Engineer: The binder covers a largely hydrophobic helical face and the neighbouring strand edge of a Roadblock/LAMTOR2 domain-containing protein.

The target is: MLYSNAVVGAAIFDLNGLPKEYFTTPEDDDMSWVQTIFQALGLRSLLMSSLQLEGFHHATILGTNYSAVVIKQKAHYVALLIQPQTAIDASFIEWTQTFESGELQSNPRFHLA

The starting 63-residue minibinder is: SPETPPYRIEFVDDNGVTVRIAIDKNVETGEVIVERVSMNRELTARERRILRDLARVAVELFQ

Predicted structure:
Amino acid sequence: MLYSNAVVGAAIFDLNGLPKEYFTTPEDDDMSWVQTIFQALGLRSLLMSSLQLEGFHHATILGTNYSAVVIKQKAHYVALLIQPQTAIDASFIEWTQTFESGELQSNPRFHLA
Amino acid sequence: SPETPPYRIEFVDDNGVTVRIAIDKNVETGEVIVERVSMNRELTARERRILRDLARVAVELFQ
């Protein structure tokens, strides 16, 4: 199975943590998870400052059914909503580091919301 | 929605330092709570107090 098939939604956040673009797939057109990512990035800002953590490699939100992975790219964050049957292990996280936001525009599975 | 409590958040910094936060909902009151916070290193007593105070703010953020 290609790892990219596990992605059922995506969103672009600016580096201040504000959502900018939303993408749906036939598997999931609910945007409520984006609000939770926005809240998590706000919490991360408070915690990282308080604990003097350095930078941002990734974040993972593990829900009851779906999960999300947030990665940092040059000028934005990309949040990927992941279907329930996909394990979020080290190999999957490594793959997300290769995900290019340009795929959201070019891959016909993704529809700008 | 896949991102409603309960869920776990994991933040990883550029050095591999990982913070894990368990977020849950009180079944009797419906309130969102921060169940626990851990790191891949021990937290000092001061750090635990800071995170406890931030957990109260987090409850407001996740309502």
């Amino acid at each position: 199975m290609l790892y990219s098939n596990a992605v059922v939604g995506a969103a672009i956040f600016d580096l201040n943590g504000l959502p900018k673009e939303y993408f749906t797939t036939p598997e999931d057109d609910d945007m409520s998870w984006v609000q939770t990512i926005f809240q998590a990035l706000g919490l991360r800002s408070l915690l990282m400052s308080s604990l003097q953590l350095e930078g941002f490699h990734h974040a993972t939100i593990l829900g009851t059914n779906y999960s999300a992975v947030v990665i940092k790219q040059k000028a934005h964050y990309v949040a990927l909503l992941i279907q329930p049957q996909t394990a979020i292990d080290a190999s999957f996280i490594e793959w997300t580091q290769t995900f290019e936001s340009g795929e959201l525009q070019s891959n016909p599975r993704f529809h700008l919301a | 929605s896949p991102e409603t409590p309960p869920y776990r958040i994991e933040f990883v910094d550029d050095n591999g330092v990982t913070v894990r936060i368990a977020i849950d909902k009180n079944v009797e009151t419906g309130e969102v709570i921060v169940e626990r916070v851990s790191m891949n290193r021990e937290l000092t007593a001061r750090e635990r107090r800071i995170l406890r105070d931030l957990a109260r703010v987090a409850v407001e953020l996740f309502q």

How do they meet?

Analyst: The binder's first strand pairs with target H57 to L62, while its helix lies against target L43, L46, L47 and L51. All structures and effects here come from comparing computed predictions, not from measurements.

Engineer: Binder F11, on the first strand, rests against target A40, R44, L47 and A59. Is F11K favourable?

Analyst: No, it is predicted to be strongly unfavourable, so the starting design remains the current lead. No reliable binding arrangement emerges, probably because burying a charge near target R44 is costly.

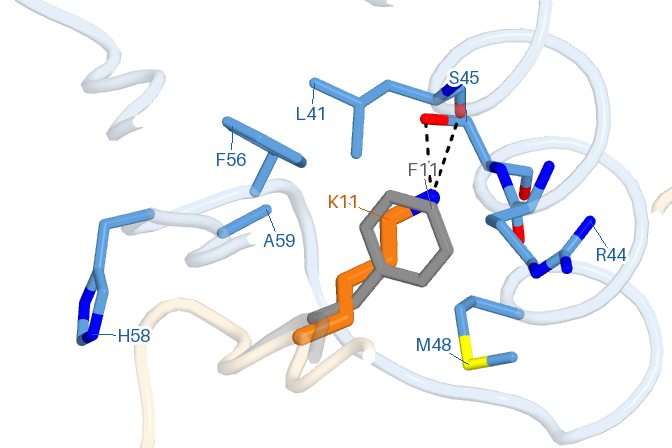
F11K, with the old side chain gray, the new one orange, and target residues including R44, F56 and A59 blue. Dashes in these pictures mark polar contacts in a single prediction; some don't hold up in repeat predictions, and the text doesn't count them.

Engineer: Is F11Q, in that same pocket, neutral?

Analyst: Yes, about neutral in the prediction, and it is not kept. Glutamine touches target R44, L47 and F56, suggesting that the pocket tolerates polarity better than positive charge.

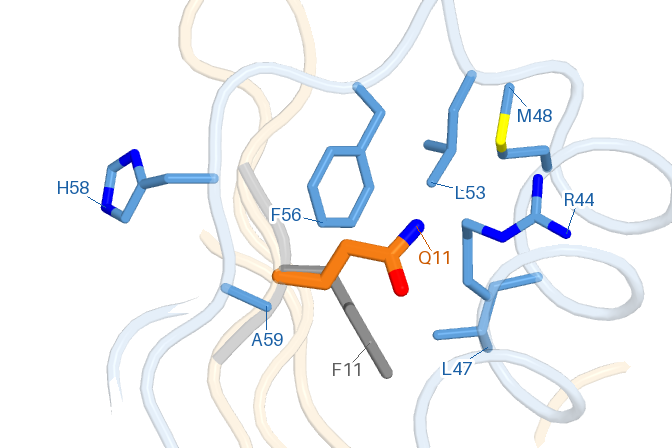
F11Q among target R44, L47 and F56.

Engineer: On the binder helix, E47 contacts target L51, and the binder's own L51 grazes target L47 and L51. Does E47M/L51A attach better?

Analyst: No, it is expected to attach about as before, and neither replacement stays. Methionine skims target S50 and L51 while alanine settles against target L51, perhaps trading one contact for another.

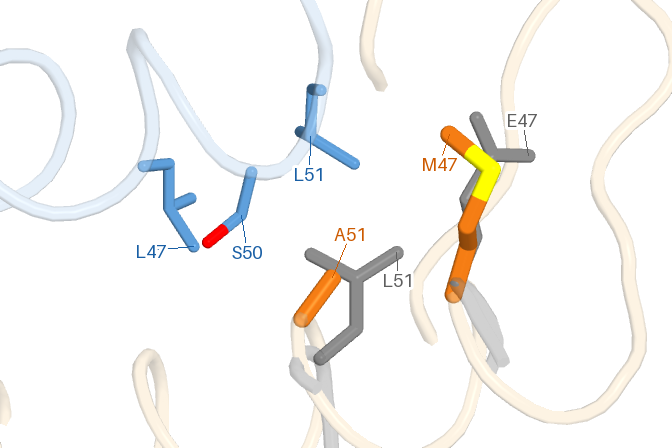
E47M/L51A beside target L47, S50 and L51.

Engineer: Binder D14, ending the first strand, bonds backbone to backbone with target E54 and touches G55. Binder A58, on the helix, meets target L43. Briefly, D14L/A58F and binding?

Analyst: No appreciable predicted effect, so the current lead stands. Leucine spreads over target E54 to H57 and phenylalanine also reaches target L47, but binder L54 loses target L46. Broader contact need not mean improvement.

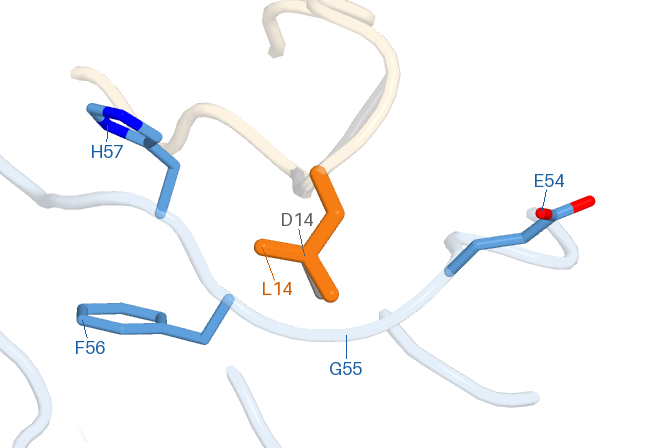
D14L beside target E54, G55, F56 and H57.

Engineer: Binder E10, on the first strand, pairs with the backbone of target T60. Is E10A favourable?

Analyst: Yes, it is predicted to be favourable, and becomes the current lead. The backbone bond is unchanged, so contacts do not explain the gain. Possibly it helps to remove a charge that has no target partner.

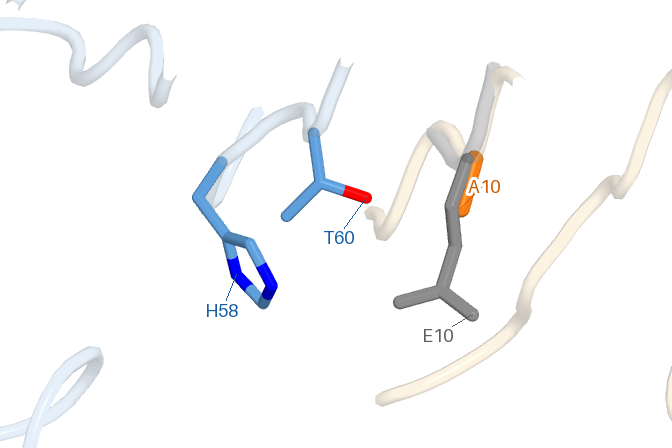
E10A near target H58 and T60.

Engineer: On that strand, binder Y7 touches and hydrogen-bonds to target T36, while binder D14 meets target E54 and G55. Is Y7H/D14L neutral?

Analyst: No, it is computed to be very detrimental, and is dropped. The binder has no dependable placement. Since D14L is tolerated alongside A58F, losing tyrosine is the likelier cause, though no variant isolates it.

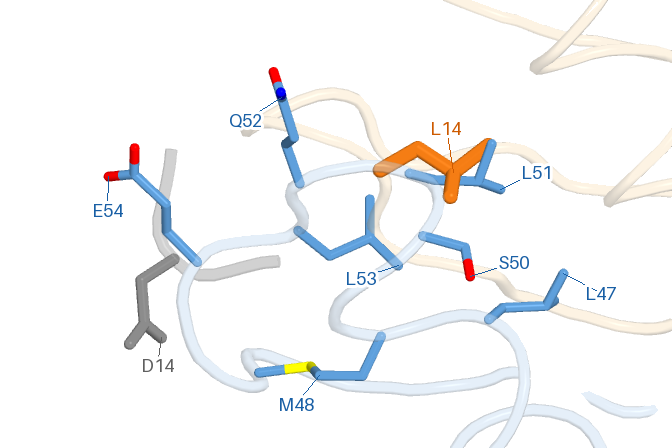
D14L, with the variant overlaid on the earlier pose, near target L51, L53 and E54.

Engineer: Binder V12 pairs with target strand residues H57 and H58, and binder F62, at the helix end, touches target Q39. Does V12S/F62R attach better?

Analyst: No, it is expected to attach less well, and is set aside. Serine preserves the pairing and arginine adds hydrogen bonds with target Q35 and F38, but binder F11 loses target L47, and binder I50 loses target S50. The polar gains may not repay the lost packing.

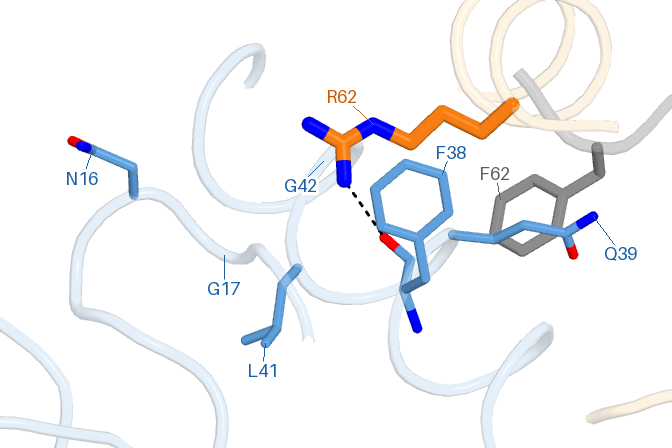
F62R near target F38, Q39 and G42, with the old binder overlaid on the new pose.

Engineer: Binder A10 pairs with target T60, and binder loop residue R41 hydrogen-bonds to the backbone of target L51. Briefly, A10Y/R41F and binding?

Analyst: It greatly impairs predicted binding and is discarded. Tyrosine lies against target T60 and L62, phenylalanine meets target L51, and the binder shifts. Added bulk on the strand or the lost hydrogen bond could be responsible.

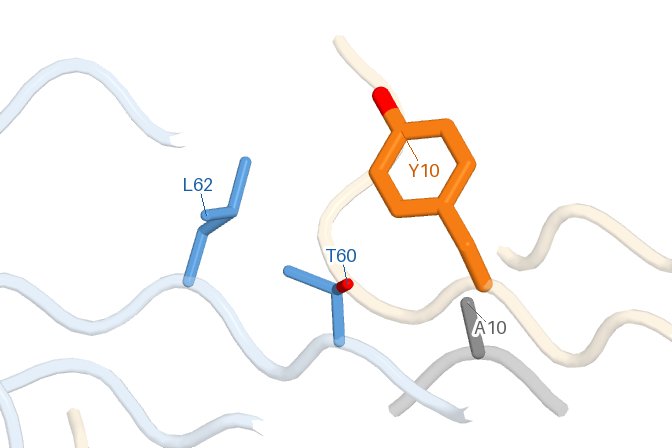
A10Y beside target T60 and L62.

Engineer: Binder I21, on the second strand, contacts target L43, and binder L51 just brushes target L51. Is I21Q/L51Y favourable?

Analyst: No, the prediction is strongly unfavourable, leaving the current lead in place. Tyrosine reaches target L47 and L51, but glutamine finds no lasting partner and the binder moves. A polar amide may be a poor match for target L43.

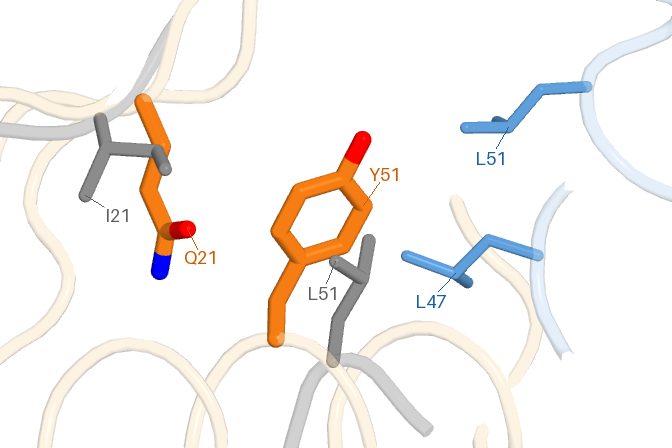
I21Q/L51Y with target L47 and L51, the old binder overlaid on the new pose.

Engineer: Binder I9, on the first strand, touches target I61, and binder I21 still meets target L43. Is I9D/I21Y neutral?

Analyst: No, it is modelled as very detrimental and is not kept. Aspartate retains target I61 and forms a salt bridge with target R44, but tyrosine makes no stable contact and the binder shifts. The bridge apparently cannot offset disturbed hydrophobic packing.

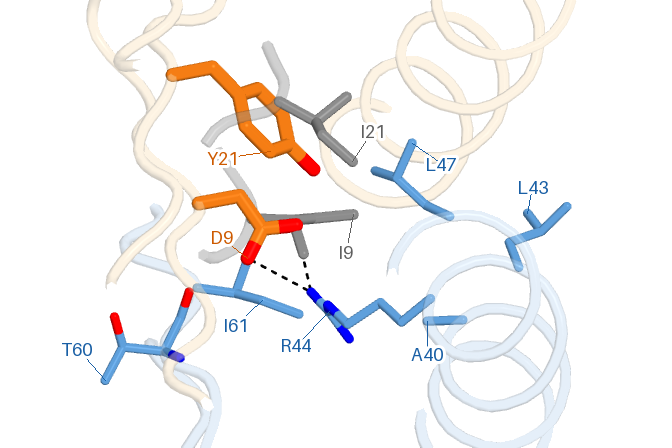
I9D/I21Y near target L43, R44 and I61.

Engineer: On the binder helix, E47 touches target L51, and binder L54 touches target L43 and L47. Does E47M/L54V attach better?

Analyst: Yes, it is predicted to attach better, and both replacements join E10A in the current lead. Methionine only grazes target L51, and valine keeps just target L47, so added contact is no explanation. Less charge or less bulk may suit this leucine-rich face, but neither replacement earns separate credit.

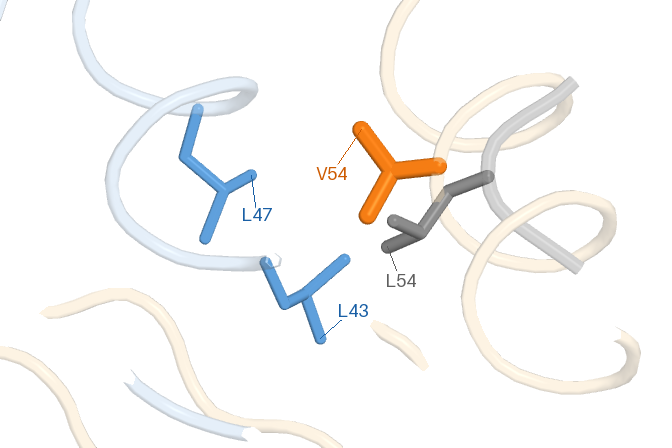
L54V beside target L43 and L47.

Engineer: Binder loop residue P5 has no consistent contact, while binder A58 rests on target L43. Briefly, P5K/A58I and binding?

Analyst: Essentially no computed effect, and the pair is not adopted. Lysine brushes target T64 and N65, and isoleucine meets target A40 and I61 as the binder repositions.

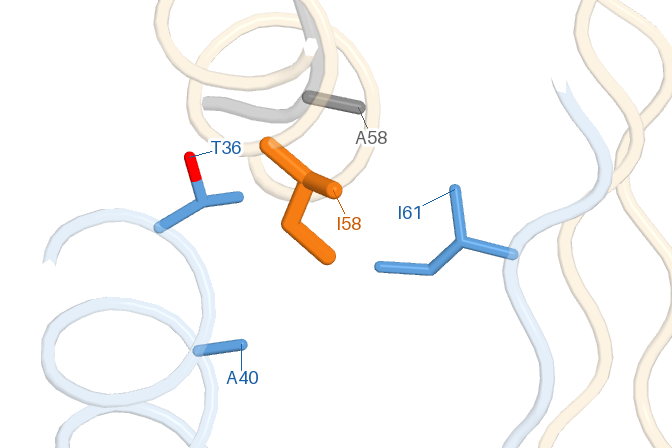
A58I near target T36, A40 and I61, with the old binder overlaid on the new pose.

Engineer: Is A58I alone favourable, replacing that alanine against target L43?

Analyst: No, it is predicted to be strongly unfavourable and is dropped. Isoleucine meets target A40, while binder F11 loses target A40 and R44. Phenylalanine is tolerated here alongside D14L, so branching near the backbone may matter more than size. The contacts do not clearly explain why P5K compensates.

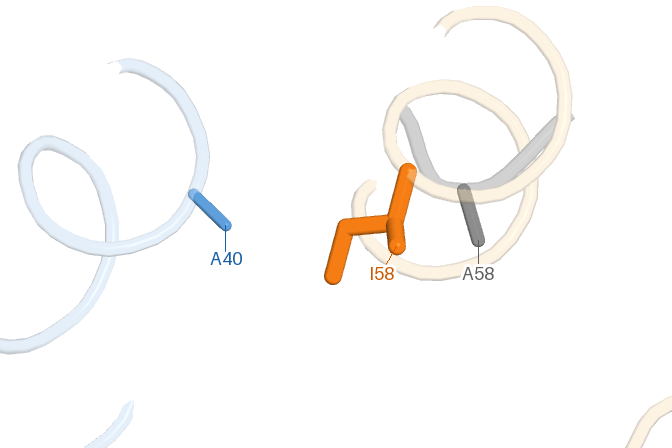
A58I beside target A40, with the old binder overlaid on the new pose.

Engineer: Binder loop residue E3 touches target Y66, and binder I21 touches target L43. Is E3H/I21W neutral?

Analyst: No, it is computed to be very detrimental, so the current lead holds. Histidine loses target Y66, while tryptophan covers target L43 and L47. The lost loop contact or crowding by the large ring could explain it.

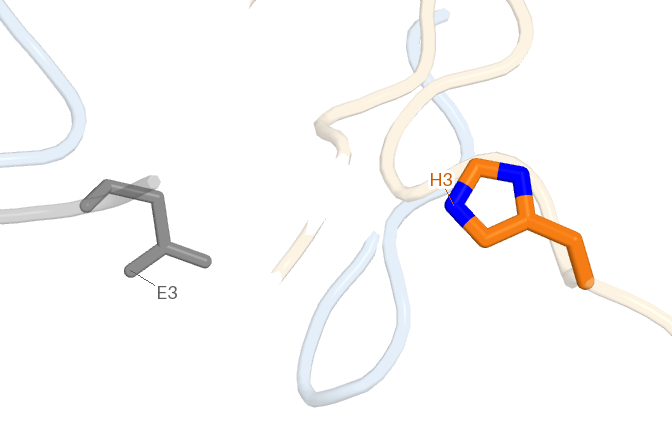
E3H, with the old binder overlaid on the new pose and no target residue near enough to draw.

Engineer: On the helix, binder V57 contacts target L46 and binder F62 contacts target Q39. Does V57M/F62S attach better?

Analyst: No, it is expected to attach less well and is left behind. Serine hydrogen-bonds to target Q39, but binder L61 loses its bond there and methionine has no persistent contact. Reduced hydrophobic coverage is a plausible cause.

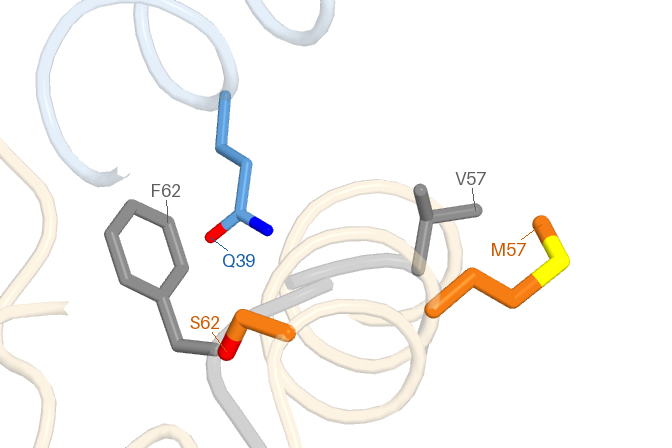
V57M/F62S with target Q39, the old binder overlaid on the new pose.

Engineer: Binder D13, on the first strand, touches target L53 and E54, bonding to the latter's backbone. Binder I21 meets target L43. Briefly, D13Y/I21V and binding?

Analyst: It improves predicted binding, and both enter the current lead. Tyrosine hydrogen-bonds to the backbone of target R44 and nestles among R44, M48, L53, E54 and F56. Valine keeps target L43. An aromatic ring plausibly suits this largely nonpolar pocket, though valine may contribute too.

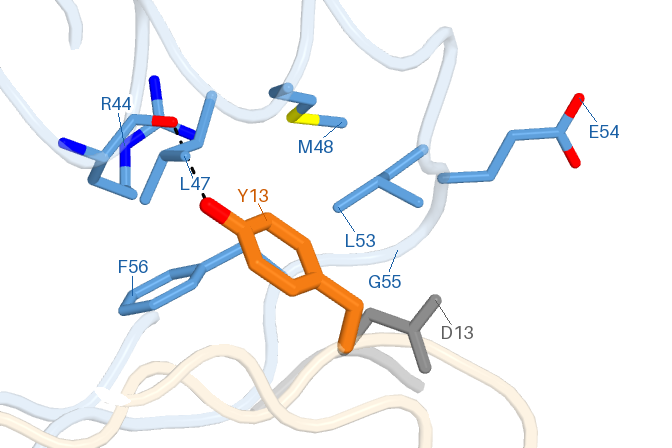
D13Y among target R44, M48, L53 and F56.

Engineer: Binder V54 now touches target L46 and L47, and binder F62 touches target Q39, A40 and L43. Is V54A/F62I favourable?

Analyst: No, it is modelled as strongly unfavourable and is discarded. Alanine scarcely reaches its two leucines, isoleucine retains only target Q39, and binder Y13 loses target R44. Shrinking both helix residues probably leaves the interface underfilled.

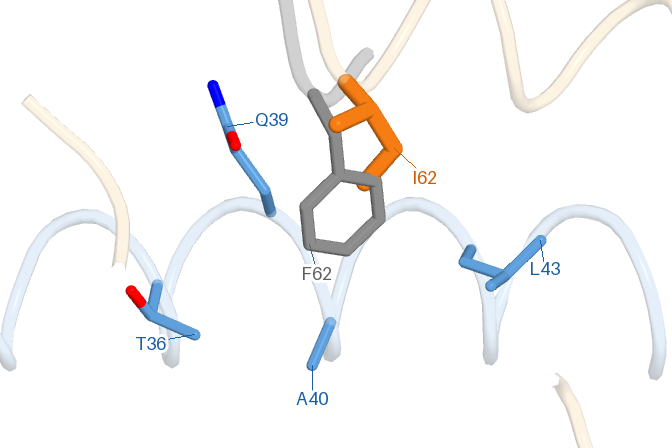
F62I near target Q39, A40 and L43.

Engineer: Binder Y13 fills the pocket by target R44 and F56. Binder L61, on the helix, touches target L43 and bonds through its backbone to target Q39. Is Y13D/L61G neutral?

Analyst: No, it is predicted to be detrimental and is not kept. Aspartate falls back to target L53 and E54, and glycine only skims target Q39. Vacating the pocket and loosening the helix may both cost something.

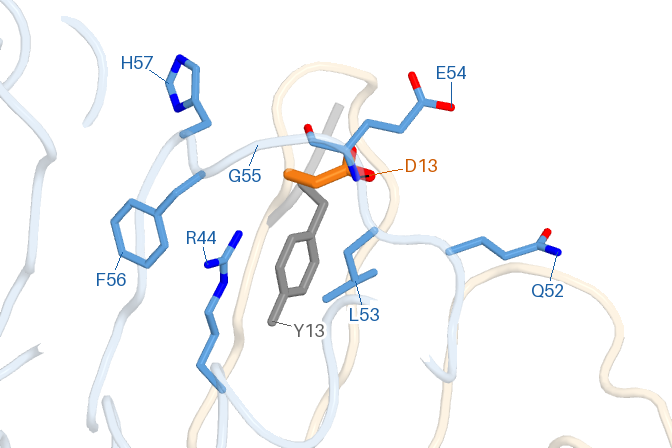
Y13D near target R44, L53, E54 and F56.

Engineer: Which design is best overall?

Analyst: The one carrying E10A/D13Y/I21V/E47M/L54V, predicted to bind far better than the start, with a confidently modelled interface: SPETPPYRIAFVYDNGVTVRVAIDKNVETGEVIVERVSMNRELTARMRRILRDVARVAVELFQ

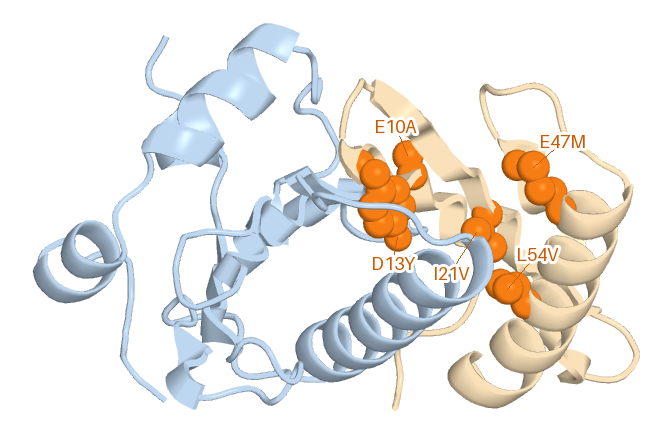
The final complex, with the target pale blue, the binder pale orange and side chains that differ from the start as orange spheres.

Engineer: What does this target want from a binder?

Analyst: The predictions favour backbone pairing along the target's strand edge, with mostly hydrophobic side chains covering its helical face. On the binder's first strand, that means tyrosine at 7 against target T36, isoleucine at 9, a small residue at 10, an uncharged one at 11, and tyrosine at 13 reaching target M48 and F56. Elsewhere on the binder, they favour compact aliphatic residues at 21, 54 and 57 against the target's leucines, alanine at 58 and phenylalanine at 62.

They disfavour lysine at binder position 11 and isoleucine alone at 58. With less certainty, because the replacements come in pairs, they also disfavour charge at 9, bulk at 10, polar or aromatic residues at 21, and giving up the phenyl rings at 7 and 62.